# Nanobody design against a Gemmobacter anti-sigma factor antagonist

Target, a Gemmobacter anti-sigma factor antagonist (possibly one domain of it): MHFATHILNGITFVTPDAARLDASTAPALREMLVGCLDAGAQSVVLDLTGVTFLDSSALGALIAAAKRAGRNGPFAVCGVQPAVARLFALTHMDRVFTVHPSKAEALARSTA

Starting nanobody: EVQLVESGGGLVQAGGSLRLSCVASGITISGNFLAWYRQPPGNERDWVATILGDFTDYADSVKGRFTVSRDNAKNTLYLQMNSLEPEDTATYYCWDVDYDIWGQGTLVTVSS

The predicted pose of the binder on its target:
């Protein structure tokens, strides 16, 4: 499992290179996200544009990152595909972390 | 066959307590993303609580009064409901998000 990272307008975007985030990838995902926050990143956004499947193990990694960032902290996701969006809606993940429709929305909200 | 079966509902006076159980068969719920929903008479299902590992979250209307938990040895999800109010009257459903299956529901009626 590999992650592309780049900083744009003070936001660290993390992009997984896989379509599935599950138990086999969750430890690496958690380490990447929490590591960015521990290193002092001002804003971390996980780009889920290419992700079509996310299970409870991967969701646990996102929750861990959100806990590390704190409520309304510098962790968000963007580019959520329909299946993942349904999971987030039914589990009310918007109470845990910010969800942006796209990378462009995440950039716009950060500069405001 | 795969089933979730809720129990523990009934008639209770305002201020009282009930504990709901959701017993799973045909699947193991350990580590799964689990939720409680409720459907008040004549209304849509509303989210009540979520549990994943040690993470729990609650709707604002029940926070502080309801506690979600699980017993992995018994393959059972629980909802402890304290300080019940007439507005808590509903059919309560458990949901296993990972398998996308629902129980049949258990009716809770809270009288004033």
């Amino acid at each position: 499992m590999h992650f592309a990272t780049h900083i744009l307008n003070g936001i660290t975007f993390v992009t997984p290179d896989a379509a599935r985030l599950d138990a086999s990838t969750a430890p690496a995902l958690r380490e990447m996200l929490v590591g960015c926050l521990d290193a002092g990143a001002q804003s971390v956004v996980l780009d889920l544009t290419g992700v079509t499947f996310l299970d409870s193990s991967a969701l646990g990694a996102l929750i861990a990152a959100a806990k590390r960032a704190g409520r309304n902290g510098p962790f968000a996701v963007c580019g959520v595909q329909p299946a993942v969006a349904r999971l987030f809606a039914l589990t009310h993940m918007d109470r845990v972390f910010t969800v942006h429709p796209s990378k462009a929305e995440a950039l716009a909200r950060s500069t405001a | 066959e795969v089933q979730l079966v809720e129990s523990g509902g009934g008639l209770v006076q305002a201020g009282g307590s009930l504990r709901l159980s959701c017993v799973a068969s045909g699947i193991t719920i350990s580590g799964n993303f689990l939720a409680w929903y409720r459907q008040p008479p004549g209304n849509e299902r509303d989210w009540v609580a979520t549990i994943l590992g040690d993470f729990t979250d609650y709707a604002d209307s029940v926070k502080g009064r309801f506690t979600v938990s699980r017993d992995n040895a018994k393959n059972t999800l629980y909802l402890q409901m304290n300080s019940l109010e007439p507005e808590d009257t509903a059919t309560y459903y458990c949901w296993d998000v990972d398998y996308d299956i629902w129980g049949q529901g258990t009716l809770v009626t809270v009288s004033s």

The site is mostly helical. It includes the target's hydrophobic Leu59, Ile63, Leu87, Leu90, Met93 and Val96, along with polar Ser56 and Thr91 and charged Asp55, Arg86 and Arg95. The starting nanobody engages it with all three CDR loops and with framework residues Tyr37, Trp47 and Asp60.

All structures and outcomes here are computed, not measured. Each mutant is built from and compared with the reference, the best design so far. Mutations are always in the binder, and numbering is sequential along each chain rather than by an antibody scheme.

## 1. p.Leu52Gln and p.Asp57Gly

In CDR2, Leu52 rests against target Ser56 and Leu59, and Asp57 forms a salt bridge with target Arg95. Built from the starting design, this mutant is predicted to be the weaker binder and is dropped. It has no reliable pose, but losing both a hydrophobic contact and a charge pair could explain the result.

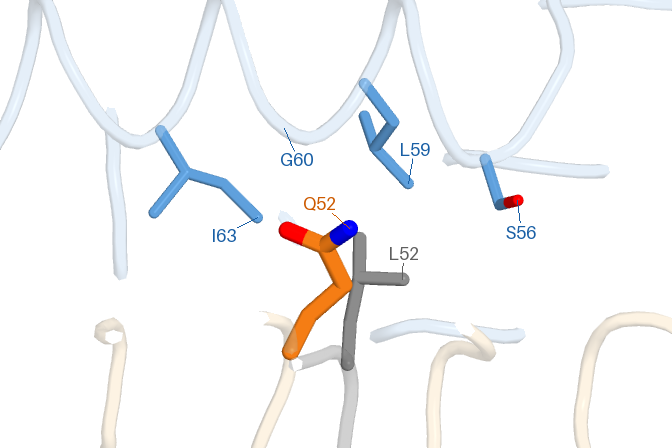
Close-up of p.Leu52Gln, with the old side chain gray, the new one orange, and target Ser56, Leu59, Gly60 and Ile63 blue. These views use one predicted model apiece and draw its polar contacts as dashes; the description keeps to bonds found in a majority of the models.

## 2. p.Trp95Leu

Trp95 in CDR3 lies against target Leu90. In simulations of the complex, the mutant binds far more favorably and becomes the reference. Leu95 keeps that contact, while binder Phe33 gains target Ile63 and binder Leu52 loosens from target Leu59. The smaller side chain may let the surfaces settle together better.

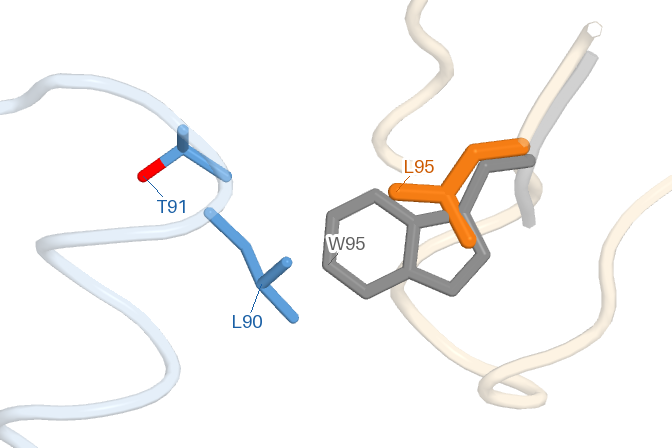
p.Trp95Leu with target Leu90 and Thr91.

## 3. p.Asp57Tyr and p.Asp98Leu

Asp57 pairs with target Arg95, and Asp98 in CDR3 hydrogen-bonds to target Ser56. The mutations are expected to weaken binding and are not kept. Tyr57 bonds to the target's Thr91 backbone and touches its Arg95 and Val96, while Leu98 meets target Asp55, Ser56 and Leu87. These contacts apparently fail to repay the lost polar interactions.

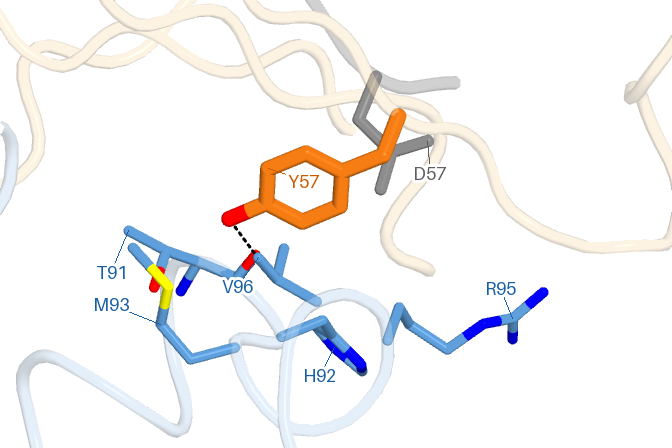
p.Asp57Tyr with target Thr91, Arg95 and Val96.

## 4. p.Asp98Leu

This mutation alone removes Asp98's hydrogen bond to target Ser56. The mutant is predicted to be neither stronger nor weaker than the reference, which stays. Leu98 contacts target Asp55 and Leu87, perhaps an even trade. This points to p.Asp57Tyr as the likely cost in mutant 3.

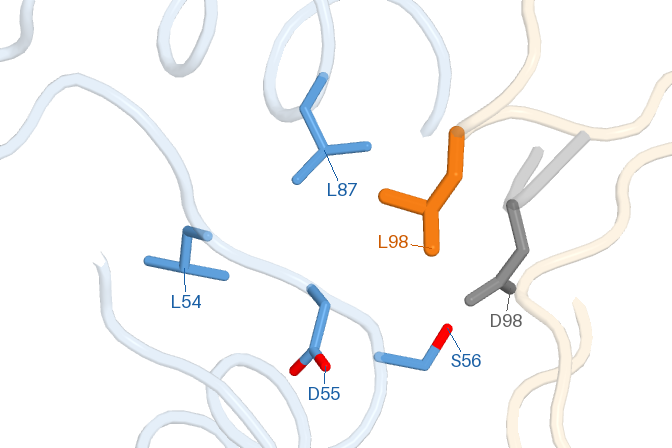
p.Asp98Leu with target Asp55, Ser56 and Leu87.

## 5. p.Asp98Thr and p.Asp100Trp

In CDR3, Asp98 bonds to target Ser56 and Asp100 forms a salt bridge with target Arg86. The modelled mutant binds far less favorably and is discarded. No dependable complex emerges. The lost charge pair or tryptophan's bulk may be responsible.

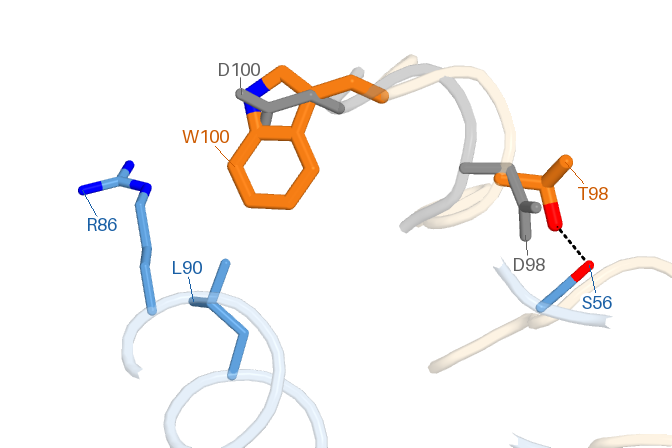
p.Asp98Thr and p.Asp100Trp with target Ser56, Arg86 and Leu90.

## 6. p.Val97Met

Val97 in CDR3 sits against target Leu87 and Thr91. The mutation is expected to weaken binding greatly, so valine stays. The mutant cannot be placed with confidence; methionine may be too long for the space beside this helix.

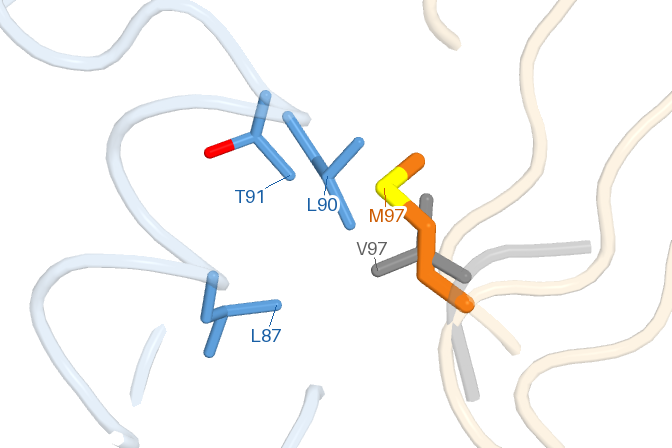
p.Val97Met with target Leu87, Leu90 and Thr91.

## 7. p.Asp98Thr and p.Asp100Gly

The two aspartates engage target Ser56 and Arg86, respectively. Against the reference, this mutant is the weaker predicted binder and is dropped. Thr98 preserves the hydrogen bond, but Gly100 makes no lasting contact. The missing salt bridge is the likelier cause, possibly with added loop flexibility.

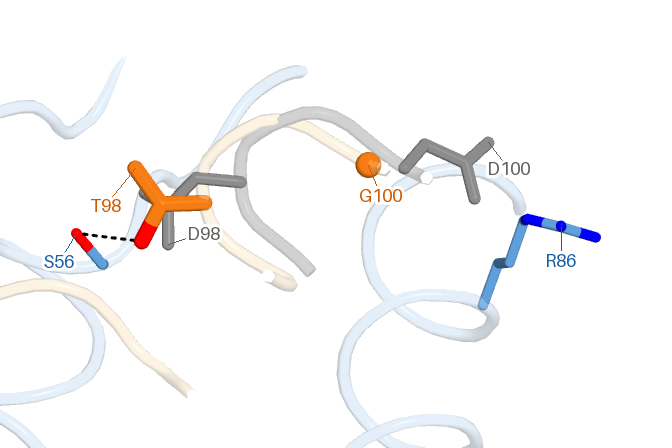
p.Asp98Thr and p.Asp100Gly with target Ser56 and Arg86.

## 8. p.Phe55Met and p.Asp100Trp

Phe55 in CDR2 covers target Ile63, Met93 and Val96, and Asp100 pairs with target Arg86. In simulations, the mutant binds much less favorably and is rejected. Its pose is uncertain. It shares Trp100 with mutant 5, which casts suspicion there, although losing the Phe55 ring may also matter.

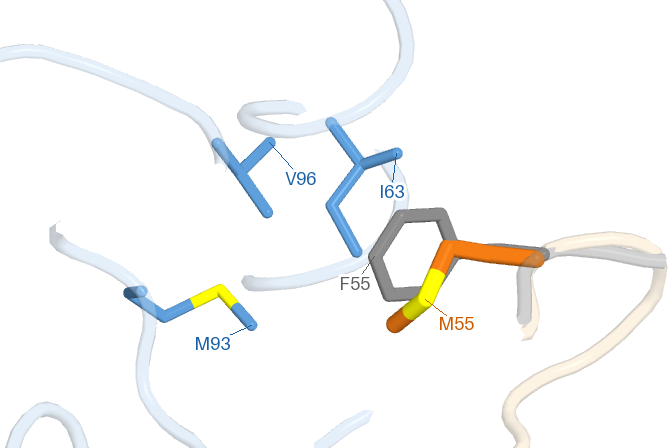
p.Phe55Met with target Ile63, Met93 and Val96.

## 9. p.Asn32Lys and p.Leu52Pro

Asn32 in CDR1 grazes target Ser56, and Leu52 only brushes target Ser56, Leu59, Gly60 and Ile63. The pair is expected to weaken binding sharply and is not kept. There is no trustworthy pose, and such light contacts do not explain the loss. Proline may distort CDR2.

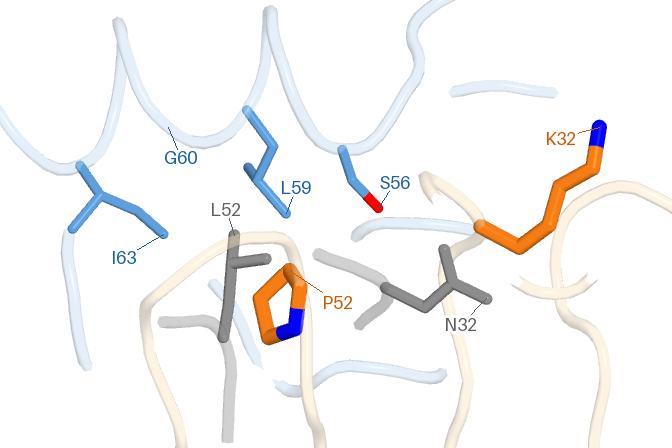
p.Asn32Lys and p.Leu52Pro with target Ser56, Leu59 and Ile63.

## 10. p.Phe55Tyr

Phe55 lies on target Ile63, Met93 and Val96. The mutant is predicted to bind about as strongly as the reference, which stays. Tyr55 still touches target Ile63 and Val96, suggesting that the ring does the work and the hydroxyl adds little.

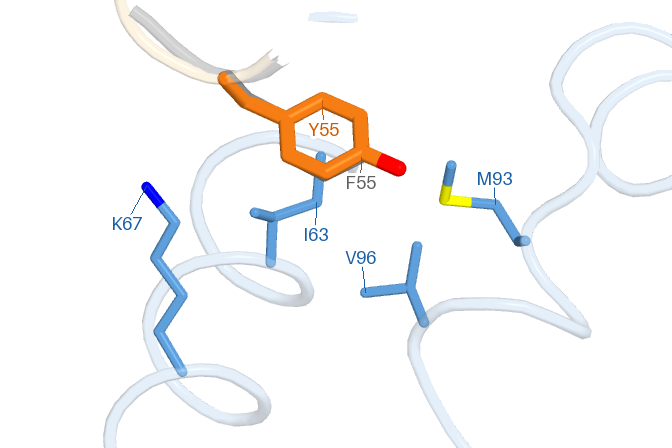
p.Phe55Tyr with target Ile63, Lys67, Met93 and Val96.

## 11. p.Leu52Phe and p.Asp98His

Leu52 skims the target helix from Ser56 to Ile63, and Asp98 bonds to target Ser56. The modelled mutant binds about as favorably as the reference and is not adopted. Phe52 presses on target Ser56, Leu59 and Ile63, and His98 reaches target Phe53. Losses may offset these gains: the hydrogen bond goes, and binder Phe33 shifts away from target Ile63 and Met93.

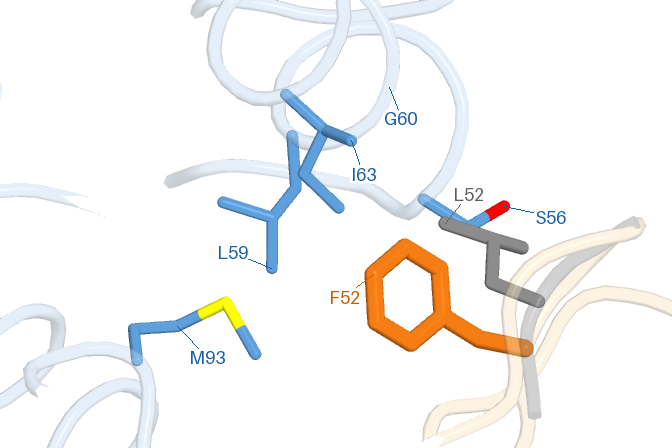
p.Leu52Phe with target Ser56, Leu59 and Ile63.

## 12. p.Asp57Phe

Asp57 supplies a negative charge opposite target Arg95. The mutation is expected to weaken binding greatly, so aspartate stays. No reliable pose is found, but this single change supports the idea that the salt bridge matters and a ring cannot replace it.

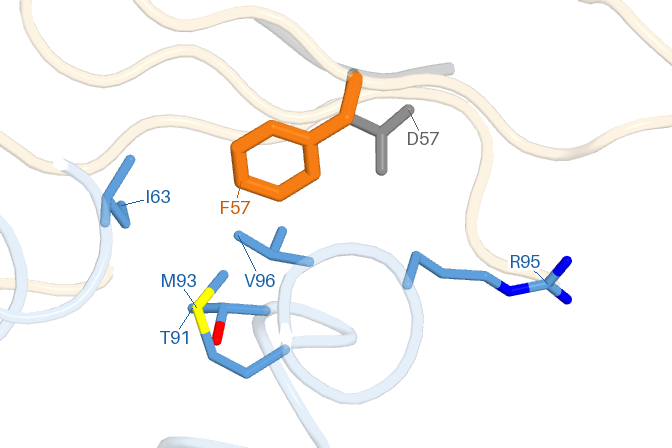
p.Asp57Phe with target Thr91, Arg95 and Val96.

## 13. p.Phe33Leu and p.Thr50Ile

Phe33 in CDR1 spans target Leu59, Ile63, Thr91 and Met93, while Thr50 in CDR2 just reaches target Thr91. The mutant is predicted to be the weaker binder and is dropped. Both new side chains contact only target Thr91, probably leaving the hydrophobic patch less well covered.

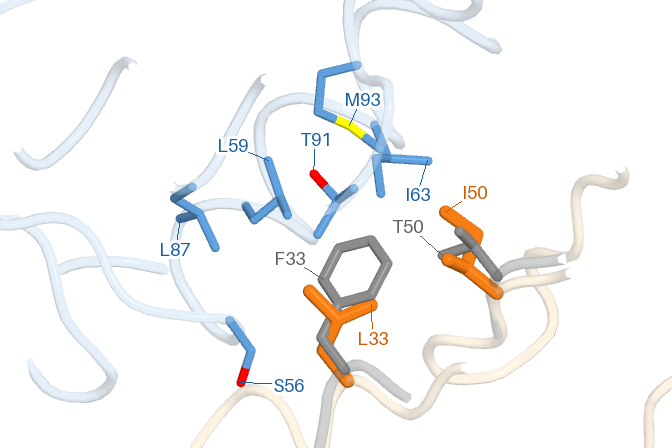
p.Phe33Leu and p.Thr50Ile with target Leu59, Ile63, Thr91 and Met93.

## 14. p.Ser30Arg and p.Val97Met

Ser30 in CDR1 has no persistent target contact, whereas Val97 meets target Leu87 and Thr91. In simulations, the mutant binds far less favorably and is discarded. Its placement is uncertain, as in mutant 6, so Met97 is probably enough to explain the loss.

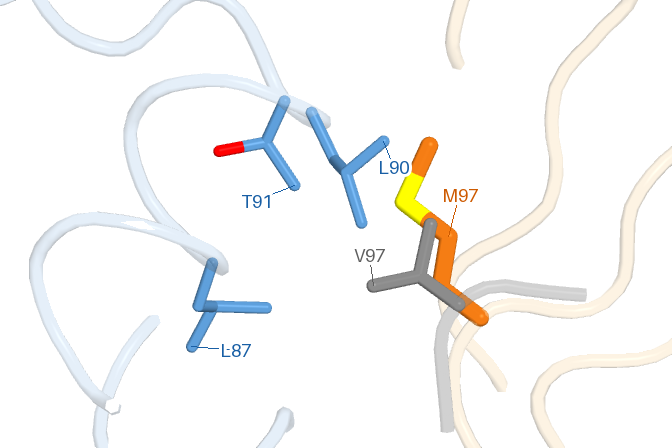
p.Val97Met with target Leu87, Leu90 and Thr91.

## 15. p.Val97Ser and p.Asp98Leu

Val97 touches target Leu87 and Thr91, and Asp98 bonds to target Ser56. The mutations are expected to weaken binding and are not kept. Ser97 contacts target Leu90 instead, and Leu98 meets target Phe53 and Asp55. Since p.Asp98Leu alone is neutral, the loss of valine's nonpolar surface is the likely cost.

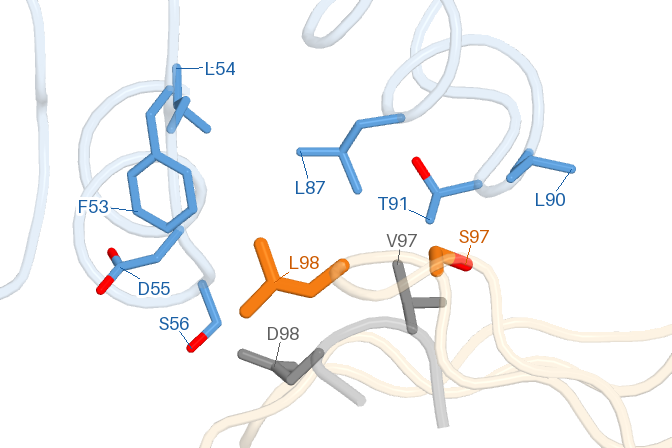
p.Val97Ser and p.Asp98Leu with target Phe53, Asp55, Leu87 and Leu90.

## 16. p.Leu52Val and p.Tyr58Leu

Leu52 lightly contacts the target helix from Ser56 to Ile63, and Tyr58, also in CDR2, hydrogen-bonds through its backbone to target Arg95. The mutant is predicted to be much the stronger binder and becomes the reference.

Val52 sits against target Ser56 and Leu59, and Leu58 keeps the backbone bond. Binder Thr50 gains a hydrogen bond to the target's Thr91 backbone, while binder Phe33 trades target Ile63 and Met93 for Asp55 and Leu87. Smaller side chains may seat CDR2 better, but neither mutation is tested alone.

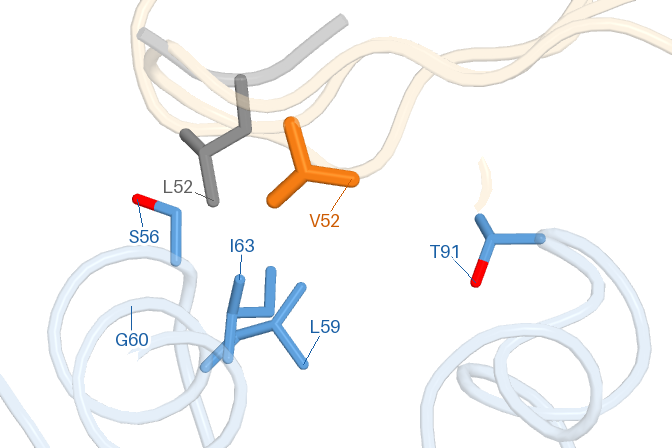
p.Leu52Val with target Ser56, Leu59, Ile63 and Thr91.

## 17. p.Phe55Arg and p.Leu95Ile

Phe55 covers target Ile63, Met93 and Val96, and Leu95 touches target Leu90. The modelled mutant binds far less favorably and is rejected. It lacks a dependable pose. A charge on the hydrophobic patch could be costly, as could isoleucine's different branching.

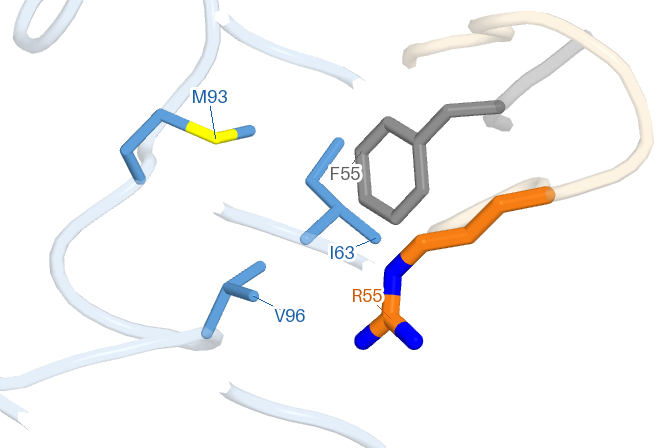
p.Phe55Arg with target Ile63, Met93 and Val96.

## 18. p.Phe33Ile and p.Gly53Asn

Phe33 now contacts target Asp55, Leu59, Leu87 and Thr91, and Gly53 in CDR2 grazes target Ser56. The pair is expected to improve binding, and the mutant becomes the reference. Ile33 fits against target Ser56, Leu59 and Leu87, Asn53 hydrogen-bonds to the target's Ser56 backbone, and binder Val52 gains target Ile63. The benefit may come from the new bond, the repacking or both.

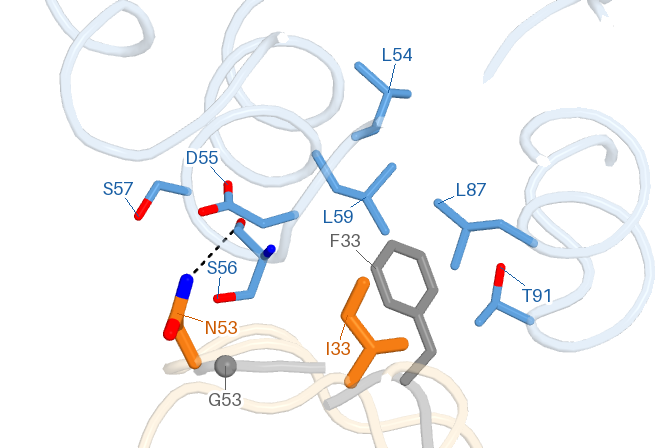
p.Phe33Ile and p.Gly53Asn with target Ser56, Leu59 and Leu87.

## 19. p.Leu95Asn

Leu95 rests on target Leu90. The mutant is predicted to be much the weaker binder, so leucine stays. Asn95 hardly reaches that residue. Because asparagine is polar and only somewhat smaller, the result suggests that this contact needs a nonpolar surface.

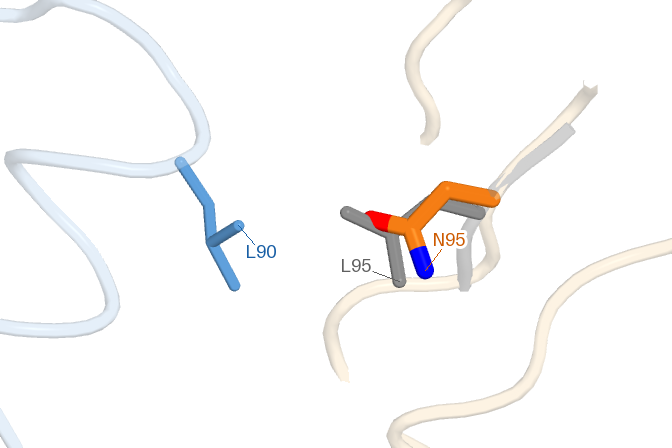
p.Leu95Asn with target Leu90.

## The final design and what the target wants

The best design is mutant 18, predicted to bind far better than the start. It carries p.Phe33Ile, p.Leu52Val, p.Gly53Asn, p.Tyr58Leu and p.Trp95Leu.

Final sequence: EVQLVESGGGLVQAGGSLRLSCVASGITISGNILAWYRQPPGNERDWVATIVNDFTDLADSVKGRFTVSRDNAKNTLYLQMNSLEPEDTATYYCLDVDYDIWGQGTLVTVSS

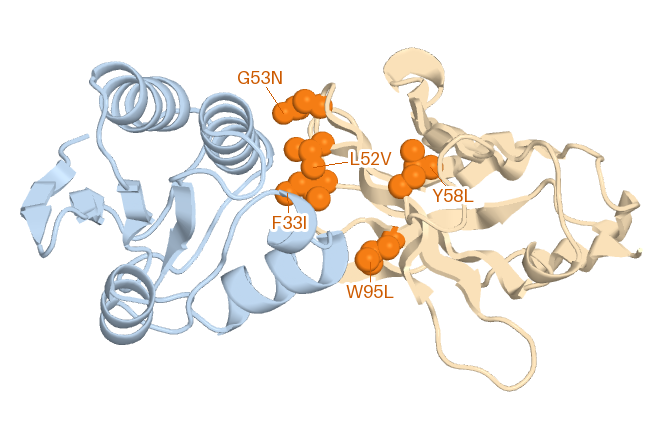
The whole final complex, with the target pale blue, the binder pale orange, and side chains that differ from the start as orange spheres.

The predictions favor compact hydrophobic side chains against target Leu59, Leu87 and Leu90. The clearest cases are binder Leu95 and Val97, each supported by single mutations. Binder Ile33, Val52 and Leu58 are favored only as members of pairs. At binder position 55, either phenylalanine or tyrosine suits target Ile63 and Val96.

Around this core, the predictions favor acids facing the target's arginines: binder Asp57 for Arg95 and, less directly tested, binder Asp100 for Arg86. In the final model, binder Asp60 also pairs with target Arg95, and binder Tyr37, Thr50 and Asn53 hydrogen-bond to the target backbone. Binder position 98 appears tolerant.

The predictions disfavor tryptophan or asparagine at binder position 95, a long or polar side chain at 97, and removal of the acid at 57 or 100. Proline at 52 and arginine at 55 are also suspect, though each appears only alongside another mutation.